Mutating a minibinder against a DUF4625 domain-containing protein

The target is a bacterial DUF4625 domain-containing protein.

Target sequence: MKRLLYLLFALPLFLASCSDDDDLPSFQLQVDMKGQTEITDKGVIVVPQGTPFTIESIQAVNPSVKDLTIGGATYYWDYVFQGSTLVAPFGMKFNTENLPLGSHLLQIYMPIFAVNYSPAEAVASYTIRIVEPLEEGAPEPDTPASQTVTPSIGSK

Starting minibinder: GEIEDSEYYFDAKDHNLVFEVKVDGEEYVVLLDLNDGSLDLYPADDVDDIDEDDLIDVINAVEDILRRMGLRVKIEKGEDGKLYLYLQ

In silico complex, binder last:
């Protein structure tokens, strides 16, 4: 109930996806990324302006049902559509050269399928802080980081 | 043609989305392989054997279903008689 309240206004198409089973599957997302110099204690991802930022992969982990499947990922940066991916690893690369310094919002929308469940929508969100560019000649960050997050989920 | 019915379901065994579209009394099935993004269309392996108006309706129905899931894709006929899916 709590998770569904804030999704009610975003999911007008739920009326077209009828099922006898209104339960939502549970799971976490393992999100692998590269290009950040830091992930803060509050989960803010710090990326120098001009450094490419990449979501390398998204996987469902700890699913309540073993057939749980991510059916794609659609990316929004500051509420602007960036693209969709249909197959694993569902990743996307972002150019940060012309982004203003400061906070930005990355949202990832993923249809979720599982046997005996209506289609669901999972949303993962990150605050990206764009900071001053690296010094000229500095090596770009290339150490991957992995984050495990619980997505917001609702019926689709 | 005119779309009379469109629906889909998830096939966990084969890792497919299965789209069923009925146009002018003819039933078409499109399989989307979630592993590699490939499309298969039945009853014909060569989409040039399908009435063009029906094919357009089938493509539009599948694109509309995927778009309602939040997946922005375009499906086009290739010169080889197969359907191809492109990300927007």
């Amino acid at each position: 109930m709590k998770r569904l309240l804030y999704l009610l206004f975003a999911l007008p198409l739920f009326l077209a996806s009828c099922s006898d089973d209104d339960d939502l599957p549970s799971f976490q997302l393992q999100v692998d990324m590269k290009g950040q110099t830091e992930i803060t204690d509050k989960g803010v991802i710090v990326v120098p302006q001009g450094t490419p930022f990449t979501i390398e992969s998204i996987q469902a982990v700890n699913p309540s049902v073993k057939d749980l499947t991510i059916g794609g990922a659609t990316y929004y940066w500051d509420y602007v559509f960036q693209g969709s991916t249909l197959v694993a690893p569902f990743g996307m690369k972002f150019n940060t050269e012309n982004l203003p310094l400061g906070s930005h919002l990355l949202q990832i929308y993923m249809p979720i399928f599982a046997v005996n469940y209506s289609p669901a929508e999972a949303v993962a969100s990150y605050t990206i802080r764009i900071v001053e560019p690296l010094e000229e000649g500095a090596p770009e960050p290339d150490t991957p980081a992995s984050q495990t997050v619980t997505p917001s989920i609702g019926s689709k | 043609g005119e779309i009379e019915d469109s629906e889909y379901y998830f096939d966990a065994k084969d890792h497919n989305l299965v789209f069923e579209v009925k146009v002018d009394g003819e039933e078409y099935v499109v399989l989307l392989d979630l592993n590699d993004g490939s499309l298969d269309l039945y009853p014909a392996d060569d989409v040039d054997d399908i009435d063009e108006d029906d094919l357009i309706d089938v493509i539009n129905a599948v694109e509309d279903i995927l778009r309602r899931m939040g997946l922005r894709v375009k499906i086009e006929k290739g010169e080889d008689g197969k359907l191809y899916l492109y990300l927007q």

Every structure and every verdict on binding here comes from computation, not from experiment.

Mutant 1. Q: What happens when the starting binder, our first parent, takes F10L in its first strand and L71Y in a loop? A: It becomes a far poorer predicted binder, with no reliable placement on the target. In the parent, Phe10 rests against the target's Thr69, Phe113 and Ala114, and Leu71 against the target's Gly72 and Pro111. Losing one aromatic ring may leave a gap and adding another may cause crowding, but the two effects cannot be separated.

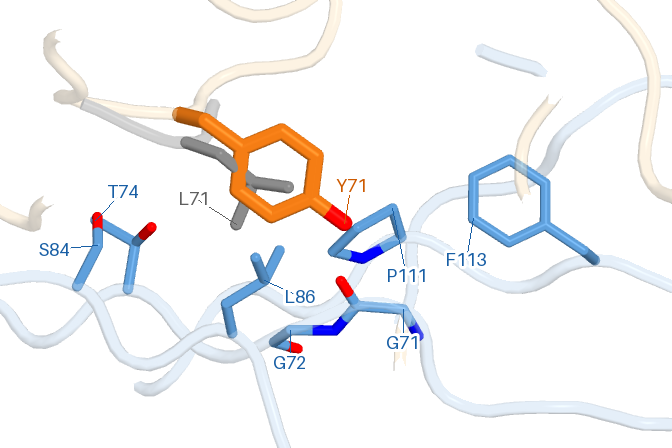
L71Y, old side chain gray and new orange, with target residues including Gly72, Pro111 and Phe113 in blue. These views use one predicted model apiece and draw its polar contacts as dashes; only those that persist from model to model count as bonds in the text.

Mutant 2. Q: What does N60D do in the binder's helix? A: The mutant is about level by the score, so the parent stays. Neither asparagine nor aspartate keeps contact with the target, which probably explains why the added charge matters so little.

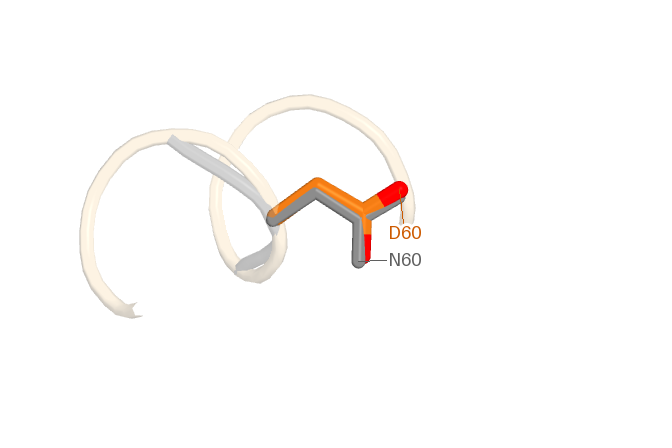
N60D, with no target residue close enough to draw.

Mutant 3. Q: And the same exchange in a binder loop, N35D? A: This mutant is more likely to bind, by the model, and becomes the parent. Old and new side chains alike only graze the target's Val87. Elsewhere, the binder's His15 gains a hydrogen bond to the target's Thr69. The benefit may be indirect, since the mutated residue's own contacts do not explain it.

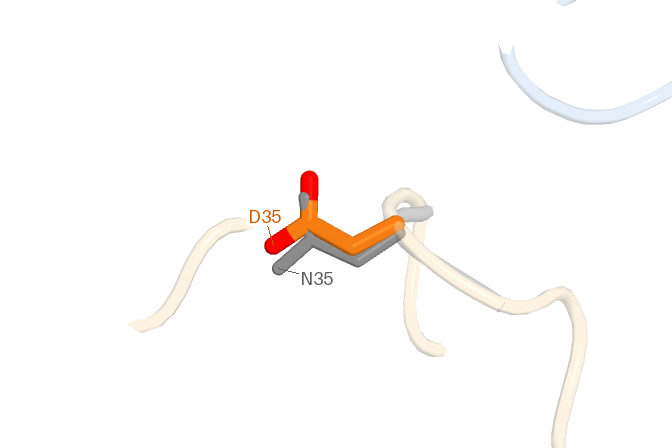
N35D, with no target residue within drawing range.

Mutant 4. Q: How does F10L fare alongside V73S, in the binder's fifth strand? A: The pair is far inferior by the score and is dropped. The model cannot settle on a bound arrangement. The binder's Val73 has no lasting target contact, though a polar serine could unsettle the fold. Both mutants carrying F10L fare badly, which casts suspicion on losing the ring beside the target's Phe113, but neither isolates that change.

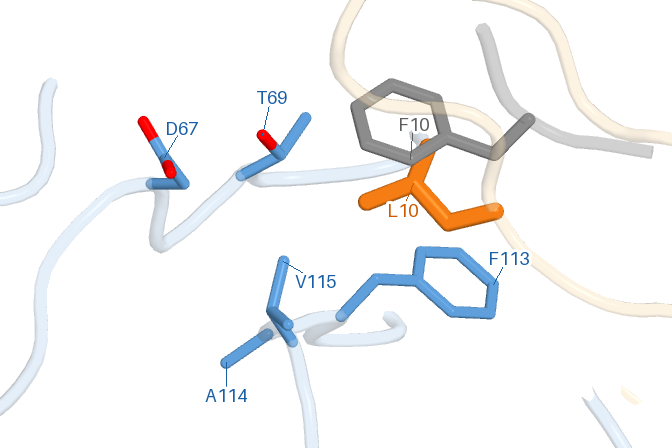
F10L with the target's Asp67, Thr69, Phe113, Ala114 and Val115.

Mutant 5. Q: What if E27M removes a charge from the binder's third strand? A: Predicted binding is much the same, and the parent is kept. Neither glutamate nor the nonpolar methionine engages the target consistently.

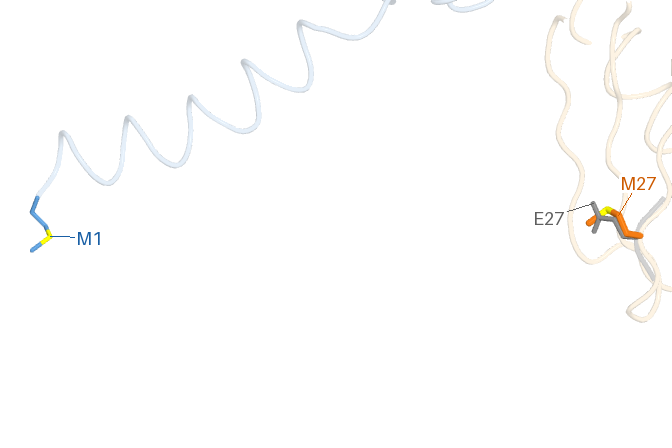
E27M with the target's Met1.

Mutant 6. Q: What comes of E20L in the binder's second strand? A: It is about as good a predicted binder as the parent and is not adopted. Glutamate has no stable partner on the target, whereas leucine meets the target's Ala10, Leu13 and Phe14 as the binder shifts position. That greasy stretch is a plausible match for leucine, yet new contacts need not mean a better design.

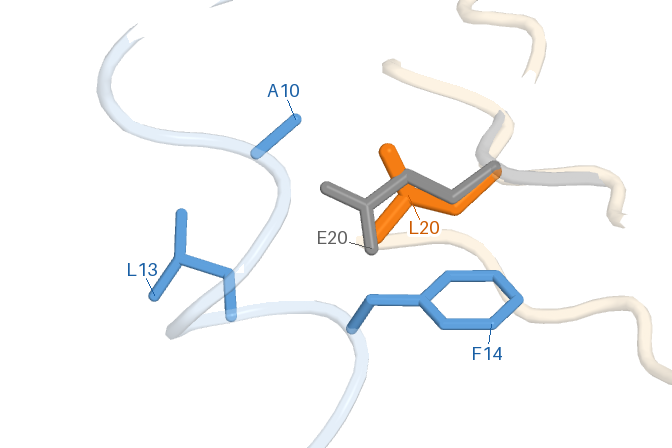
E20L with the target's Ala10, Leu13 and Phe14.

Mutant 7. Q: Suppose F10Y adds a hydroxyl to the ring in the binder's first strand? A: The result is a better predicted binder, and our new parent. Tyr10 keeps phenylalanine's contacts with the target's Thr69, Phe113 and Ala114, and adds a hydrogen bond to the backbone of the target's Asp67. The likely advantage is a polar anchor gained without giving up aromatic packing.

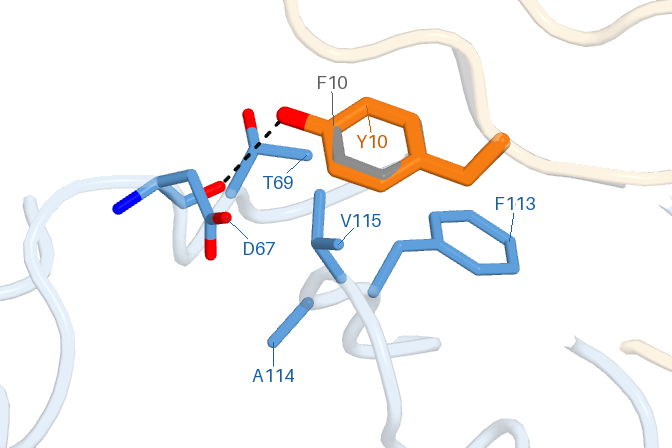
F10Y with the target's Asp67, Thr69, Phe113, Ala114 and Val115.

Mutant 8. Q: How about E7D and Y42H together, in the binder's first and fourth strands? A: By the model, binding is about as likely as before, and neither is kept. One mutation shortens an acid and the other exchanges rings, but neither position holds a target contact before or after.

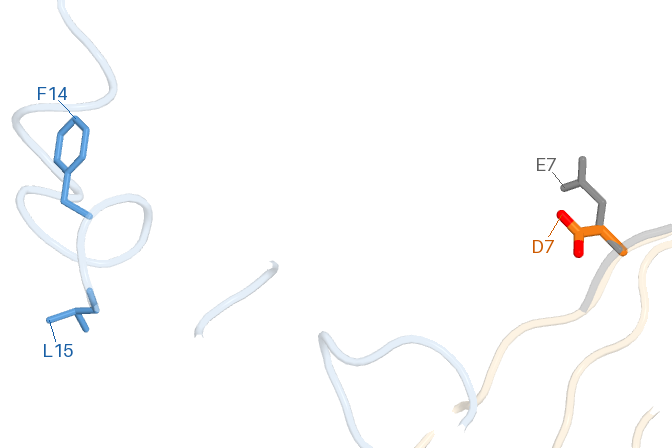
E7D with the target's Phe14 and Leu15.

Mutant 9. Q: What follows when R68E reverses a charge in the binder's helix? A: The mutant roughly ties by the score, so Arg68 stays. Arginine only brushes the target's Lys156, while glutamate forms a backbone hydrogen bond with it. An acid near a lysine looks attractive, but a backbone bond is not a salt bridge, and no clear benefit follows.

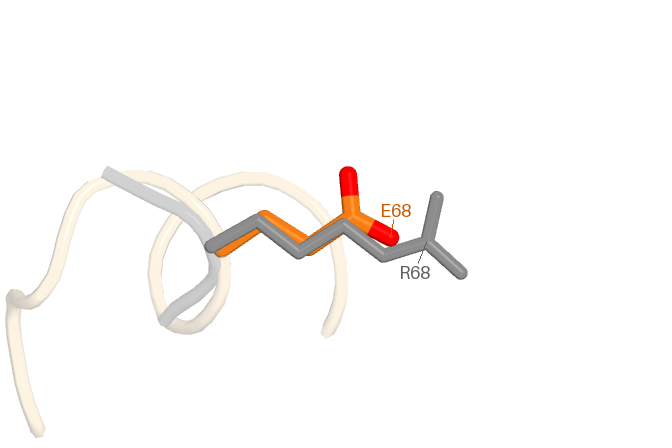
R68E, with no target residue near enough to show.

Mutant 10. Q: What is the effect of L17R in the binder's second strand? A: The mutant is far less likely to bind, by the model, and is discarded. The parent's Leu17 lies against the target's Phe113; with arginine, no dependable complex emerges. A long, charged side chain probably fits poorly into this nonpolar contact.

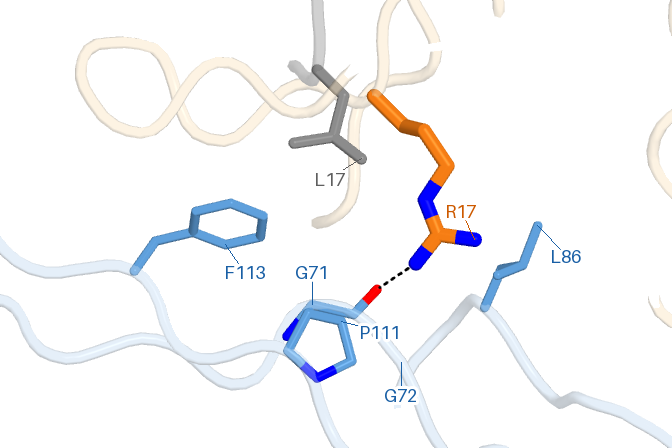
L17R with target residues including Leu86, Pro111 and Phe113.

Mutant 11. Q: Where do S6V and L87V, in the binder's first and sixth strands, take us? A: To a design that is superior by the score, and both are carried forward. Binder position 6 has no regular target contact either way, and Val87 meets the target's Ser84, Thr85 and Leu86 just as leucine does. These contacts do not explain the gain. Valine favors strands and may steady the fold, but neither mutation can claim the credit alone.

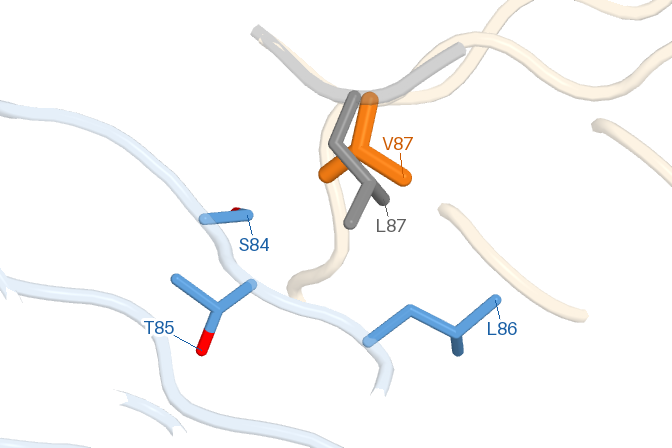
L87V with the target's Ser84, Thr85 and Leu86.

Mutant 12. Q: What do the helix mutations N60D and R68E do together on this parent? A: They leave predicted binding essentially unchanged and are set aside. The binder's Asp60 finds no firm partner, and its Glu68 again replaces a glancing contact with a backbone hydrogen bond to the target's Lys156. A more negative helix seems to offer little.

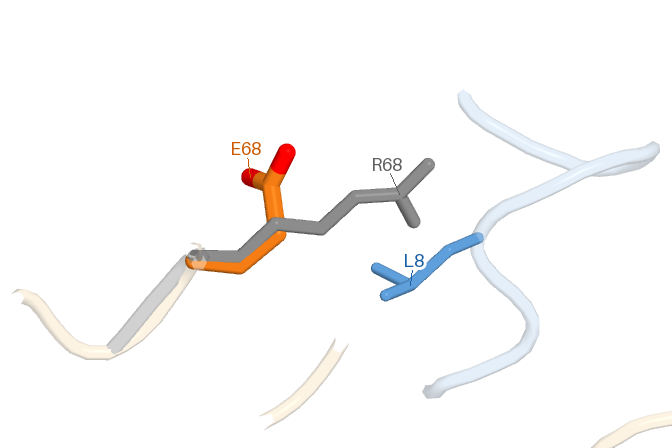
R68E with the target's Leu8.

Mutant 13. Q: And N60D alone, on the same parent? A: It is comparable by the score, so Asn60 remains. The position still holds no target contact. The binder's Val87 loses touch with the target's Leu86, apparently at little cost.

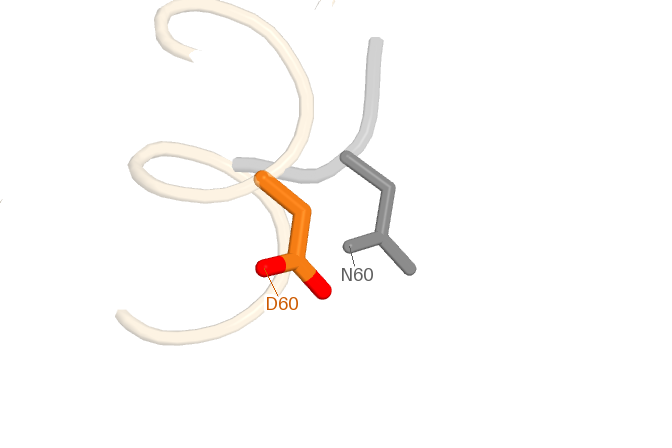
N60D, with no target residue close enough to appear.

Mutant 14. Q: How does the binder's second strand respond to L17T? A: The mutant is a far poorer predicted binder and is rejected. Leucine's contact with the target's Phe113 gives way to a complex the model cannot place with any certainty. Since both small, polar threonine and large, charged arginine do badly, the position seems to need a nonpolar side chain with leucine's reach.

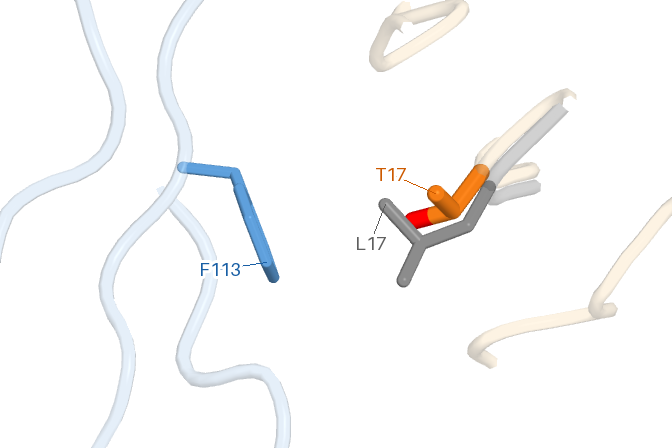
L17T with the target's Phe113.

Mutant 15. Q: What about Y9L with E27F, in the binder's first and third strands? A: This pair is inferior by the score, and the parent stands. Neither original residue keeps a target contact. Now the binder shifts: its Leu9 meets the target's Leu13, its Phe27 skims the target's Leu11, and its Val18 reaches the target's Tyr6. The target's greasy N-terminal stretch may draw it into a less favorable position, though the blame cannot be assigned to one mutation.

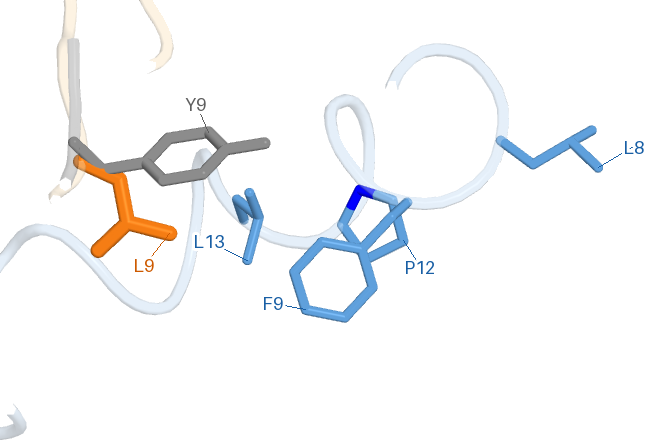
Y9L with the target's Leu8, Phe9, Pro12 and Leu13.

Mutant 16. Q: What changes when D5E lengthens an acid in the binder's first strand? A: The mutant is about as likely to bind, by the model, and is not retained. The binder sits differently, but neither acid forms a persistent contact with the target.

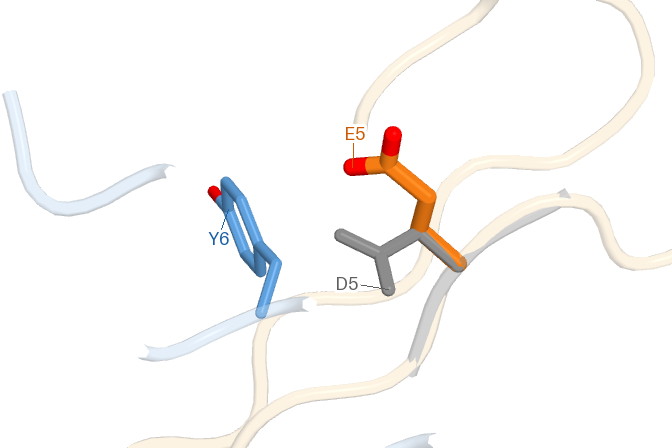
D5E with the target's Tyr6.

Mutant 17. Q: What if Y10F and V87L restore two of the binder's original strand residues? A: That gives a poorer predicted binder, so the parent is kept. The binder's Phe10 lacks tyrosine's hydrogen bond to the target's Asp67 and its contact with the target's Val115, while Leu87 keeps valine's partners. The binder's Met69 also parts from the target's Pro111, and its Gln88 loses a backbone hydrogen bond with the target's Ser84. Mutant 7 suggests that the missing hydroxyl matters, but V87L may contribute too.

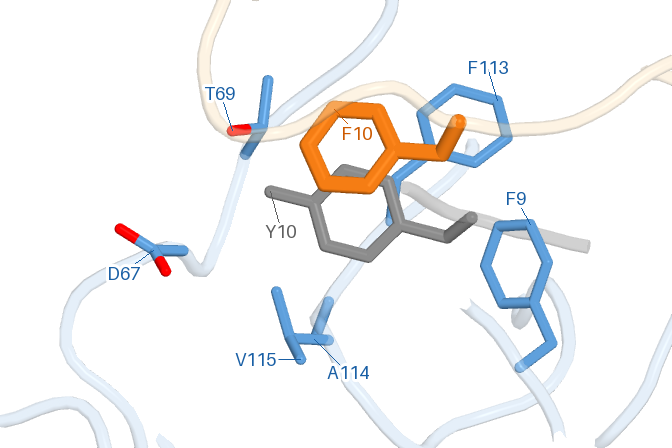
Y10F with target residues including Asp67, Thr69, Phe113 and Val115.

The best design overall is mutant 11, which carries S6V, F10Y, N35D and L87V. It is a far better predicted binder than the starting design, and its interface is modelled with confidence.

Final sequence: GEIEDVEYYYDAKDHNLVFEVKVDGEEYVVLLDLDDGSLDLYPADDVDDIDEDDLIDVINAVEDILRRMGLRVKIEKGEDGKLYLYVQ

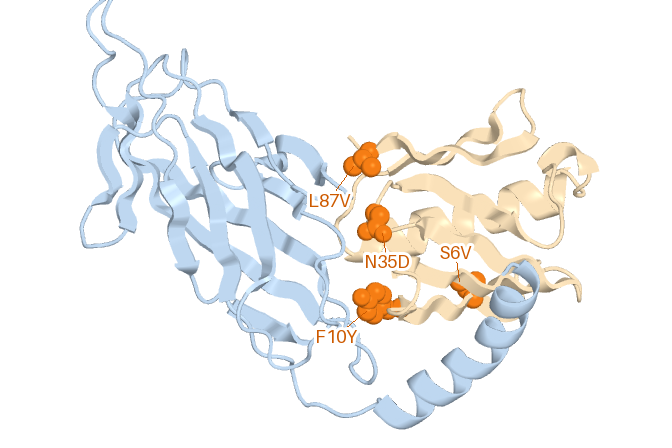
The whole final complex, target pale blue and binder pale orange, with side chains that differ from the start as orange spheres.

So what does this target want? The predictions favor aromatic and nonpolar side chains around the target's Phe113. At binder position 10, tyrosine is the best residue tried, offering a ring for packing and a hydrogen bond to the backbone of the target's Asp67. At binder position 17, they favor leucine. The binder's Met69 joins this cluster, and its His15 hydrogen-bonds to the target's Thr69.

A second patch, the target's Ser84 to Leu86, is covered by the binder's nonpolar Leu32, Leu85 and Val87. Backbone hydrogen bonds link the binder's Gly70 to the target's Thr74, and the binder's Arg72 and Gln88 to the target's Ser84. Of these binder positions only 87 is varied, with valine favored in the company of Val6. At the fringe, the binder's Asp35 is favored for less obvious reasons.

The predictions argue against charged or small polar residues at binder position 17, against F10L paired with L71Y or V73S, and against Y9L with E27F. They show no reward for making the binder's helix more acidic, or for adding greasy side chains that reach toward the target's N-terminal stretch.